Side-chain edits in a nanobody designed against a DNA primase

The target is a DNA primase from Hyphomicrobiales, possibly a single domain of it, with this sequence: MTAPRRIAFQRIAEAAIQHADAIVTRWLPGGKREGSEWCALNPMRADGRKGSFKVNLKSGKWGDFATGDRGGDLIALAAYLHRLDQGEAAKKLADMLGIDAYE

The binder is a nanobody (VHH), and its starting sequence is: QVQLQESGGGLVQPGGSLRLSCAASGFTVDDYFMSWVRQAPGEGREWVSSIAPGGNNTYYADSVKGRFTIARDNVKNTLYLLMDSLKSDDTAVYYCARFDFGSIKRSRNYWGQGTQVTVSS

The two are predicted to dock like this:
């Protein structure tokens, strides 16, 4: 039976947030911690010389107040930064974290 | 070349303790994120704990906080998982892994063979 399996989005996002500081600081190098947020240049913008990109290290919510791009978890962040759809981002993040991607 | 060998699993009663060991060769454990991951029968893999390279920053899944301790012995090049207050829900094969955090497109994790932990009354 080859029916599609359901991606465990919530479990993957929860595992990722437990390592948020290790993950986010490597994805967005050269940023600064401001309270619970990592503030950095947006690497997806050619003219991003100001720290308009913020990721909340406790919740995984993120946004770029200069463009209006935003997301609710580190899966969405991975999708944004690496130009992946949500399902591919979740599967790759699960692989990075050593967990199964499917329920 | 990179090898991870787990040991220390076994049968234990609820409330009991075990220490798992992971002997590493082909690399220095202090240079990498090292992790424990477990897989219960019929379930997917569940991340348990990690320790950061070069320091003592440790990370735990909520299900094991306060009961499990990850540790590293750099002289023996060995990773440990100290498990206290074991519950039947902790029954699983436990894997030691070297993780490649931050590289989502080309991550390459290395895994041991696993050691069985069974918690039953």
């Amino acid at each position: 039976m080859t029916a599609p399996r359901r991606i465990a989005f919530q479990r993957i996002a929860e595992a990722a947030i437990q390592h948020a500081d290790a993950i986010v600081t490597r994805w967005l190098p050269g940023g600064k911690r401001e309270g619970s947020e990592w503030c950095a240049l947006n690497p997806m913008r050619a003219d991003g010389r100001k720290g308009s990109f913020k990721v909340n290290l406790k919740s995984g919510k993120w946004g770029d107040f200069a463009t209006g791009d935003r997301g609710g978890d580190l899966i969405a962040l991975a999708a944004y930064l690496h130009r992946l759809d949500q399902g591919e981002a979740a599967k790759k993040l699960a692989d990075m974290l050593g967990i199964d991607a499917y329920e | 070349q990179v090898q991870l060998q787990e040991s220390g699993g076994g049968l234990v009663q609820p409330g009991g303790s075990l220490r798992l060991s992971c002997a590493a060769s082909g690399f220095t454990v202090d240079d990498y994120f090292m992790s424990w991951v477990r897989q219960a029968p019929g379930e997917g893999r569940e991340w348990v704990s990690s320790i950061a390279p070069g320091g003592n920053n440790t990370y735990y899944a909520d299900s094991v906080k306060g009961r499990f301790t990850i540790a590293r012995d750099n002289v023996k090049n060995t990773l440990y998982l100290l498990m206290d207050s074991l519950k039947s829900d902790d029954t699983a094969v436990y894997y030691c892994a070297r993780f490649d955090f931050g590289s989502i497109k080309r991550s390459r994790n290395y895994w041991g063979q696993g050691t069985q932990v069974t918690v039953s009354s």

The site is mostly helical. It includes target residues Q18 to W27, a patch around H82, and a helix running through K92 to L97 that leads into a loop at G98. The binder meets it with all three complementarity-determining regions (CDRs) and with framework residues R45, W47 and W111. Residues are numbered sequentially along each chain, not by an antibody scheme.

All structures and outcomes here are model predictions, and none has been checked by experiment. Each variant is made from the best design so far and compared with it.

The first variant carries S107D, in CDR3, and predicted binding is much weaker. Binder S107 hydrogen-bonds to target D95 and rests against M96, whereas the aspartate version cannot be placed on the target with confidence. A likely reason is that the edit swaps a hydrogen-bond donor for a negative charge beside an acidic residue.

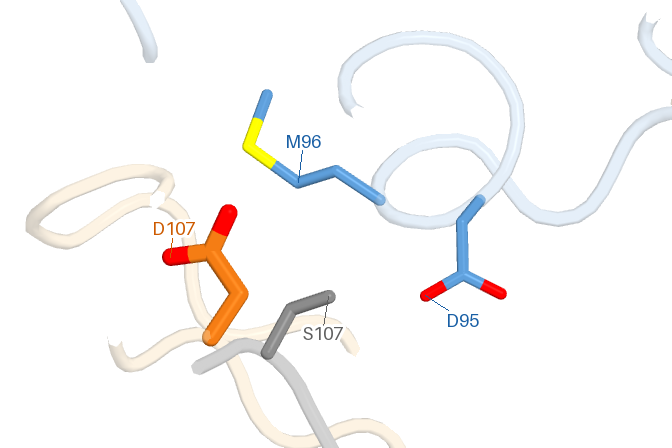
Binder edit S107D beside target D95 and M96, with the old side chain in gray, the new one in orange and target residues in blue. Here and below, any dashes link polar atoms that lie close in one sampled model; only those that persist from model to model count as bonds in the text.

With S107G, the modelled interface deteriorates sharply, again leaving no reliable pose. Glycine brings no charge, so repulsion cannot explain both results. Each edit removes the hydroxyl that can donate a bond to target D95, and glycine may also loosen the loop. Serine stays.

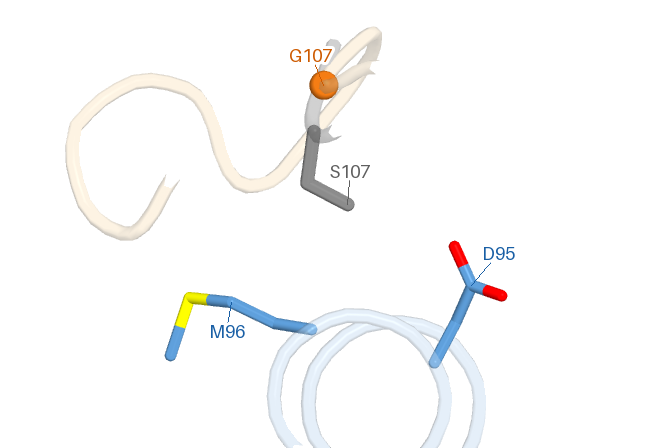
Binder edit S107G, shown with target D95 and M96.

The next variant pairs F99Y with F101G in CDR3, and predicted binding is far weaker. Binder F99 ordinarily lies against target L97 and G98, while F101 bridges H19, A22 and L97 across two helices. The variant has no convincing bound arrangement. Removing the bridging ring plausibly leaves a cavity, though the added hydroxyl at position 99 could also contribute.

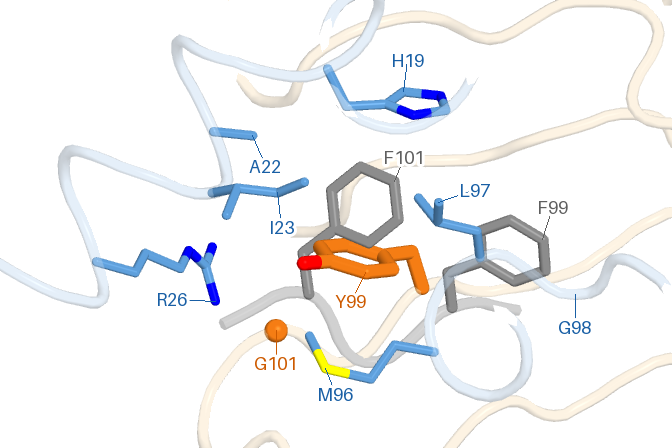
Binder edits F101G and F99Y among target H19, A22, I23, R26, M96, L97 and G98.

N57R, in CDR2, improves the modelled interface. The asparagine has no lasting contact with the target, but the longer, positively charged arginine reaches target D21 and forms a salt bridge. It also comes near the positive charge of target R33, a cost that the bridge appears to outweigh. N57R is carried forward in the best design so far.

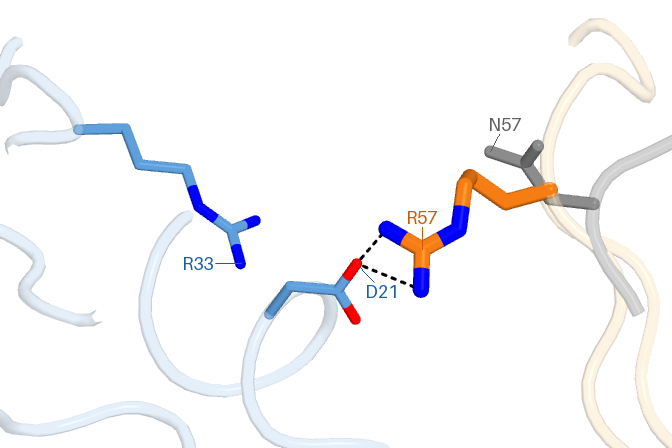
Binder edit N57R with target D21 and R33.

Combining F101M and I104E in CDR3 makes predicted binding much weaker. In the best design so far, binder F101 touches target H19, A22, I23, M96 and L97, and binder I104 nestles among W27, H82, K92 and L93. No dependable pose emerges after the edits. Burying a carboxylate in largely nonpolar surroundings is probably costly, but that effect cannot be separated from the loss of the ring.

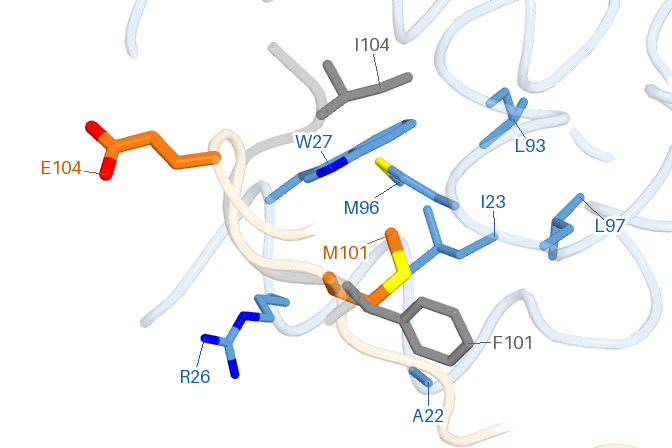
Binder edits F101M and I104E near target A22, I23, R26, W27, L93, M96 and L97.

After S50R, in CDR2, the modelled interface deteriorates. Serine makes a hydrogen bond to target H19. Arginine keeps such a bond, leans against H19 and also bonds to the backbone of target Q18. Nearby, however, binder R57 loses its salt bridge to D21, and binder Y59 loses its packing against H19. The long side chain seems to gain its contacts at its neighbours' expense, which is why an edit has to be judged across the whole interface.

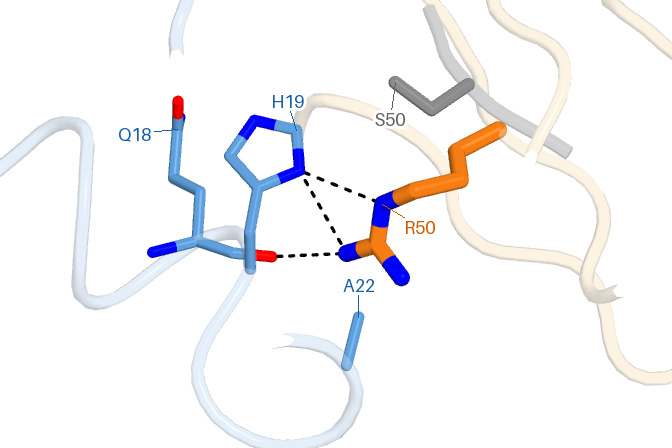
Binder edit S50R beside target Q18, H19 and A22.

S50I gives far weaker predicted binding, and the binder no longer settles into a credible position. Isoleucine has no polar group with which to replace the serine's hydrogen bond to target H19, which may be the main trouble.

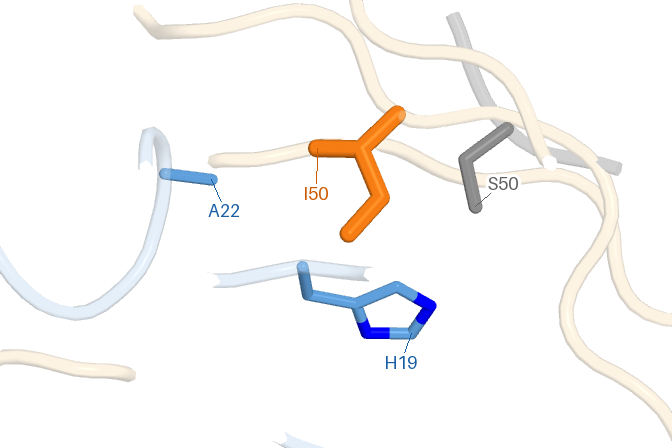
Binder edit S50I with target H19 and A22.

When F33L in CDR1 is combined with F101M, predicted binding is weaker. Binder F33 lies against target A22 and R26, whereas leucine only grazes A22. Methionine at 101 keeps target H19, M96 and L97 and makes a backbone hydrogen bond to W27, but gives up A22 and I23. Binder R57 gains some packing against D21. Both edits thin the cover over the helix bearing A22, so either or both could be responsible.

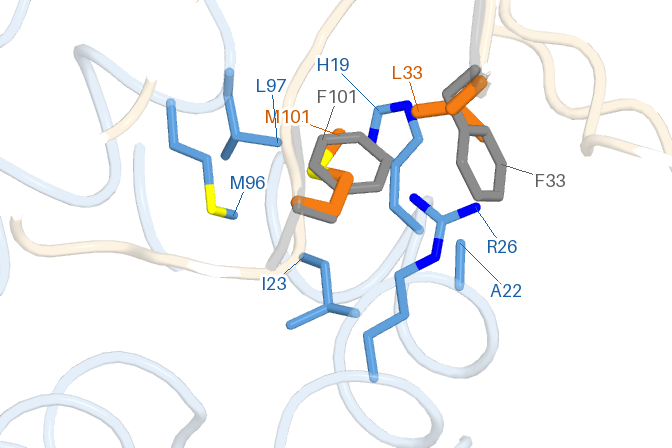
Binder edits F101M and F33L among target H19, A22, I23, R26, M96 and L97.

A variant with R57H in CDR2 and N109H in CDR3 makes the modelled interface deteriorate severely. It replaces both the arginine that pairs with target D21 and the asparagine that hydrogen-bonds to the backbone of target D95 and M96, and no trustworthy pose remains. Histidine is shorter than arginine and mostly uncharged, and it is bulkier than asparagine, so both edits are suspects.

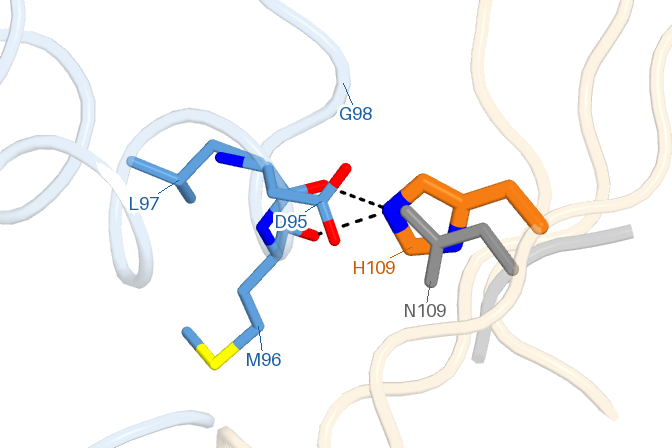
Binder edit N109H beside target D95, M96, L97 and G98.

G102W, in CDR3, leaves predicted binding much weaker. The glycine only brushes target R26 and W27 in the best design so far, and with tryptophan the binder's placement becomes uncertain. There may be no room for a large, rigid double ring where the loop passes the helix.

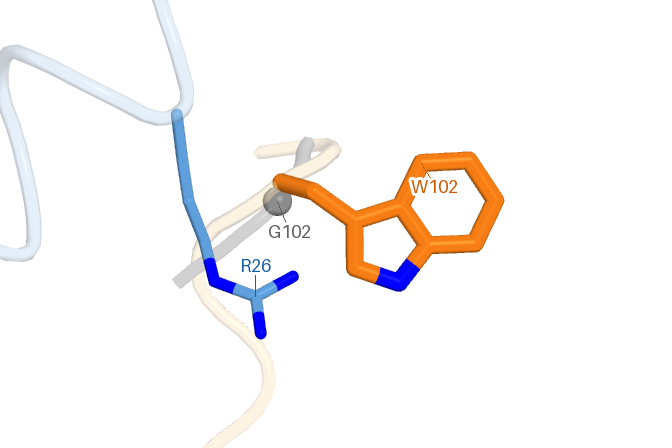
Binder edit G102W next to target R26.

With N109Y, the modelled interface deteriorates greatly. The asparagine's compact amide sits close enough to bond to the backbone of target D95 and M96, while the tyrosine variant has no well-defined pose. An aromatic ring probably fits poorly so near the target's main chain.

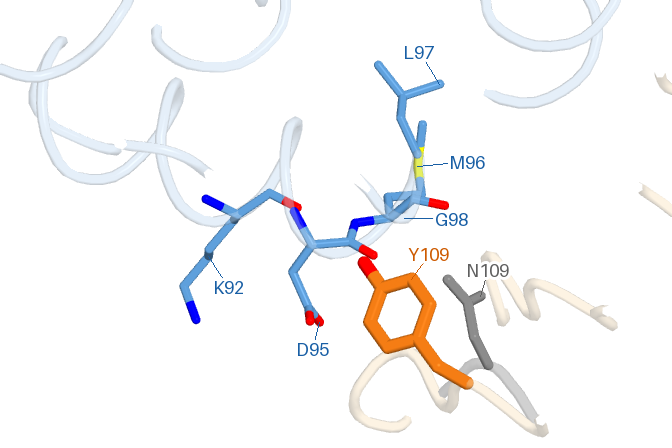
Binder edit N109Y, laid onto the earlier design's pose, with target K92, D95, M96, L97 and G98.

G102M leaves predicted binding about the same. Methionine lies along target R26, which glycine hardly reaches, and binder R57 is no longer close to target R33. Position 102 can therefore accept a side chain, perhaps because methionine bends where tryptophan cannot. The added contact brings no clear benefit, and glycine is retained.

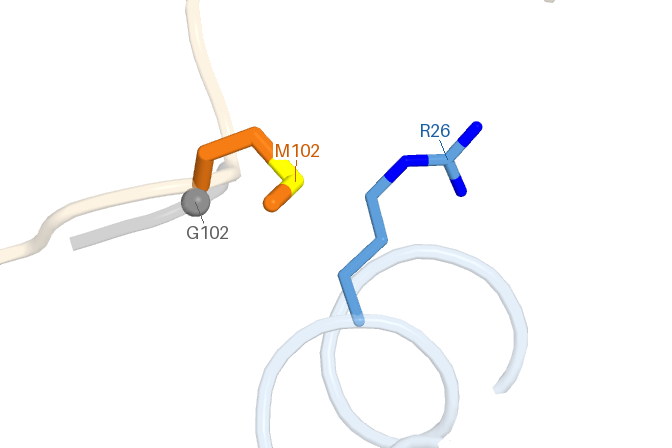
Binder edit G102M next to target R26.

N109H on its own makes predicted binding far weaker. The asparagine's bonds to the backbone of target D95 and M96 give way to a complex that cannot be modelled confidently. This edit is thus enough to produce a loss like that seen when it is paired with R57H, although the effect of R57H alone remains unknown.

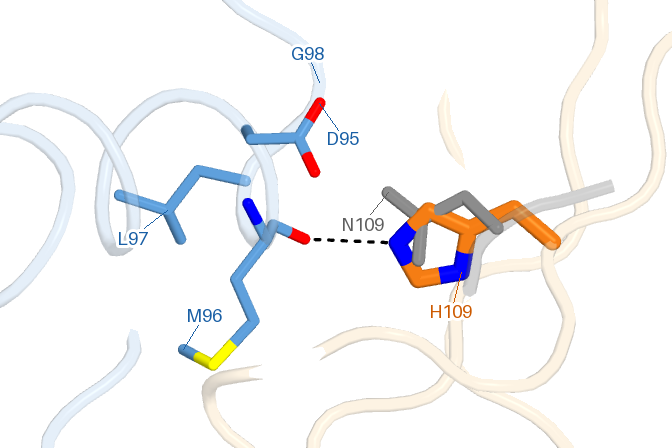
Binder edit N109H, shown with target D95, M96, L97 and G98.

F33M together with N109L leaves the modelled interface about as good as before. Binder residue 33 shifts from target A22 and R26 to H19. Leucine at 109 loses the hydrogen bonds and only skims target D95, M96 and G98. Elsewhere, binder I104 gains contact with M96, and binder F99 loses contact with G98. The bonds from position 109 are evidently dispensable in this pairing, which suggests that histidine and tyrosine suffer at least partly from their shape. Neither edit is kept.

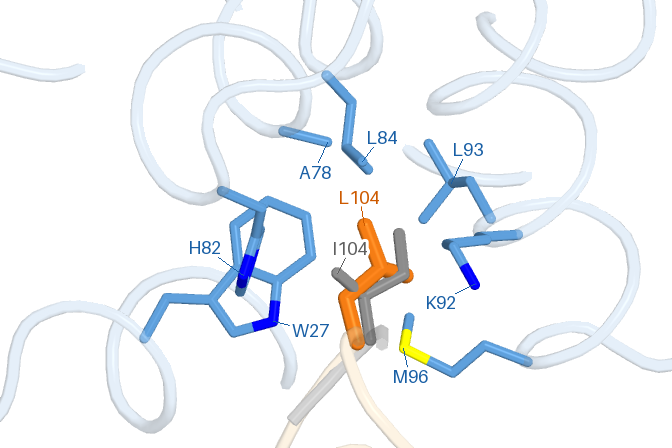
Binder edit I104L among target W27, A78, H82, L84, K92, L93 and M96.

That pairing of F33M and N109L directly follows a variant with F33Y and I104L, made from the same design, for which predicted binding is weaker. Tyrosine at 33 keeps target A22 but loses R26. Leucine at 104 keeps the isoleucine's contacts with target W27, H82, K92 and L93 and adds A78 and M96. The contacts cast more suspicion on the tyrosine, but the two edits are not separated, and neither is carried forward from this variant.

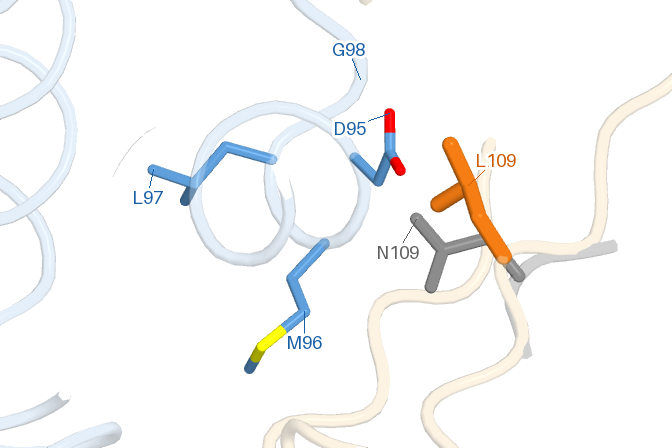
Binder edit N109L beside target D95, M96, L97 and G98.

S50F causes the modelled interface to deteriorate steeply, with no reliable pose. Like isoleucine, phenylalanine adds nonpolar bulk and cannot replace the serine's hydrogen bond to target H19. Arginine is also large, yet keeps that bond and does less harm, so polarity seems to matter here as well as size.

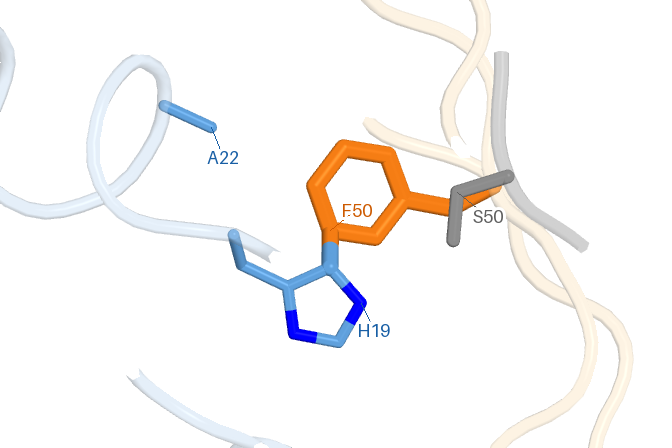
Binder edit S50F with target H19 and A22.

With S50T and I104L together, predicted binding is stronger. Threonine preserves the hydrogen bond to target H19 and, being larger by a methyl group, also presses against it. Leucine reaches target A78 and M96 as well as the isoleucine's partners, and binder R57 is no longer near target R33. Both edits plausibly add packing while preserving the local chemistry, but neither is tested alone, so the credit belongs to the pair. Both join N57R in the best design so far.

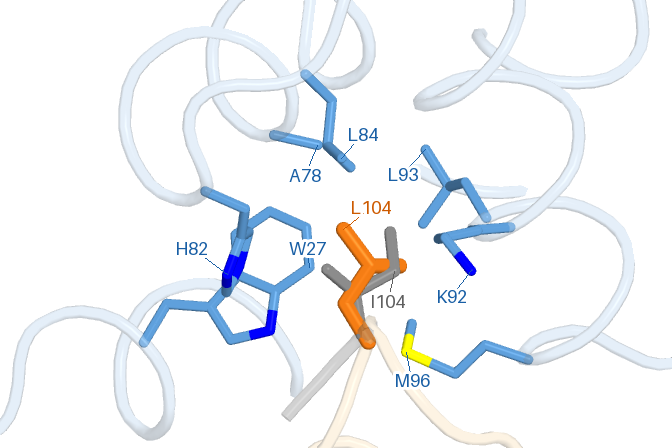
Binder edit I104L, shown with target W27, A78, H82, L84, K92, L93 and M96.

P53L in CDR2 plus F99G in CDR3 makes predicted binding much weaker. Binder P53 has no persistent target contact, while F99 covers target L97 and G98, and the variant cannot be positioned with confidence. Loss of the ring is the more direct explanation, though replacing proline could also reshape CDR2.

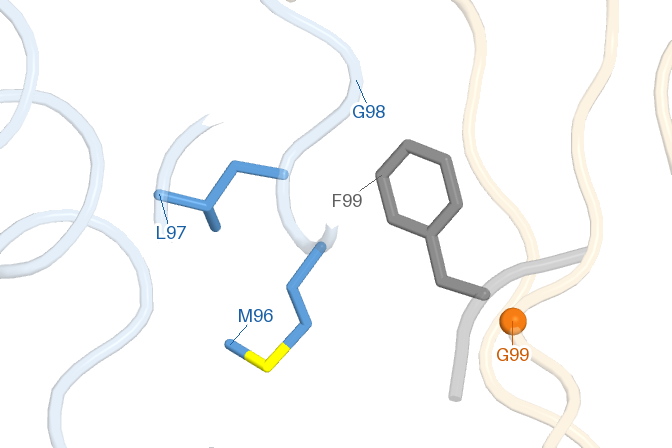
Binder edit F99G, laid onto the earlier design's pose, with target M96, L97 and G98.

S103P, in CDR3, improves the modelled interface. The serine has no stable contact, and proline only brushes target H82, but neighbouring binder L104 gains a backbone hydrogen bond to H82. Backbone bonds from binder R45 to target D100 and from binder F101 to target W27 are lost, so the contacts alone do not explain the gain. Proline may hold the loop in a shape that suits the site. The edit is kept.

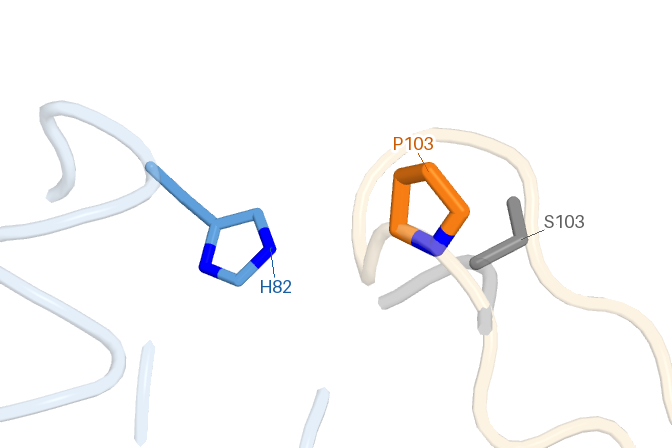
Binder edit S103P beside target H82.

The best design overall carries S50T, N57R, S103P and I104L. Its predicted binding is much stronger than that of the start, and its interface is modelled with confidence. Its sequence is: QVQLQESGGGLVQPGGSLRLSCAASGFTVDDYFMSWVRQAPGEGREWVSTIAPGGNRTYYADSVKGRFTIARDNVKNTLYLLMDSLKSDDTAVYYCARFDFGPLKRSRNYWGQGTQVTVSS

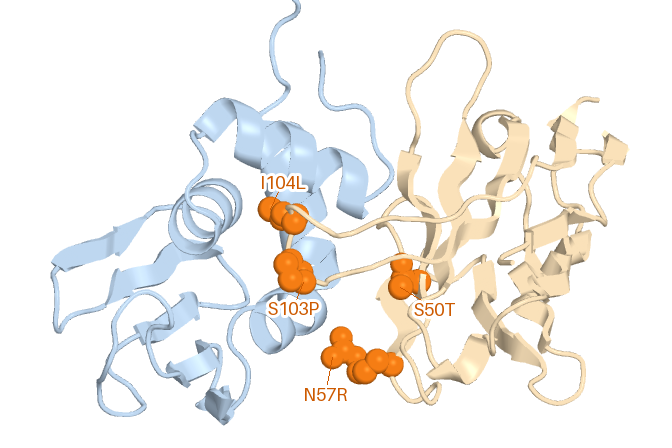
The whole final complex, with the target in pale blue, the binder in pale orange and the side chains that differ from the start as orange spheres.

Against this target, the predictions favor a nonpolar core supplied by CDR3. Binder F99 covers target L97 and G98, F101 spans H19, A22, I23 and M96, and L104 fills the space around W27, H82 and L93, with proline just before it. Binder F33 covers target A22 and R26. In the framework, W47 meets target Q18 and H19, W111 meets G98, and R45 pairs with target D100, although no variant tests these three.

Around that core, the predictions favor well-matched polar groups: a small hydroxyl side chain at binder position 50 for target H19, arginine at 57 for target D21, and asparagine at 109 for the backbone of D95 and M96, with leucine tolerated there alongside F33M. Serine at 107 is preferred to aspartate or glycine, even though it is not among the final design's contacts. They disfavor large or nonpolar side chains at 50, tryptophan at 102 and aromatic rings at 109. On the less direct evidence of paired edits, they also argue against removing the rings at 99 and 101 or placing a negative charge at 104.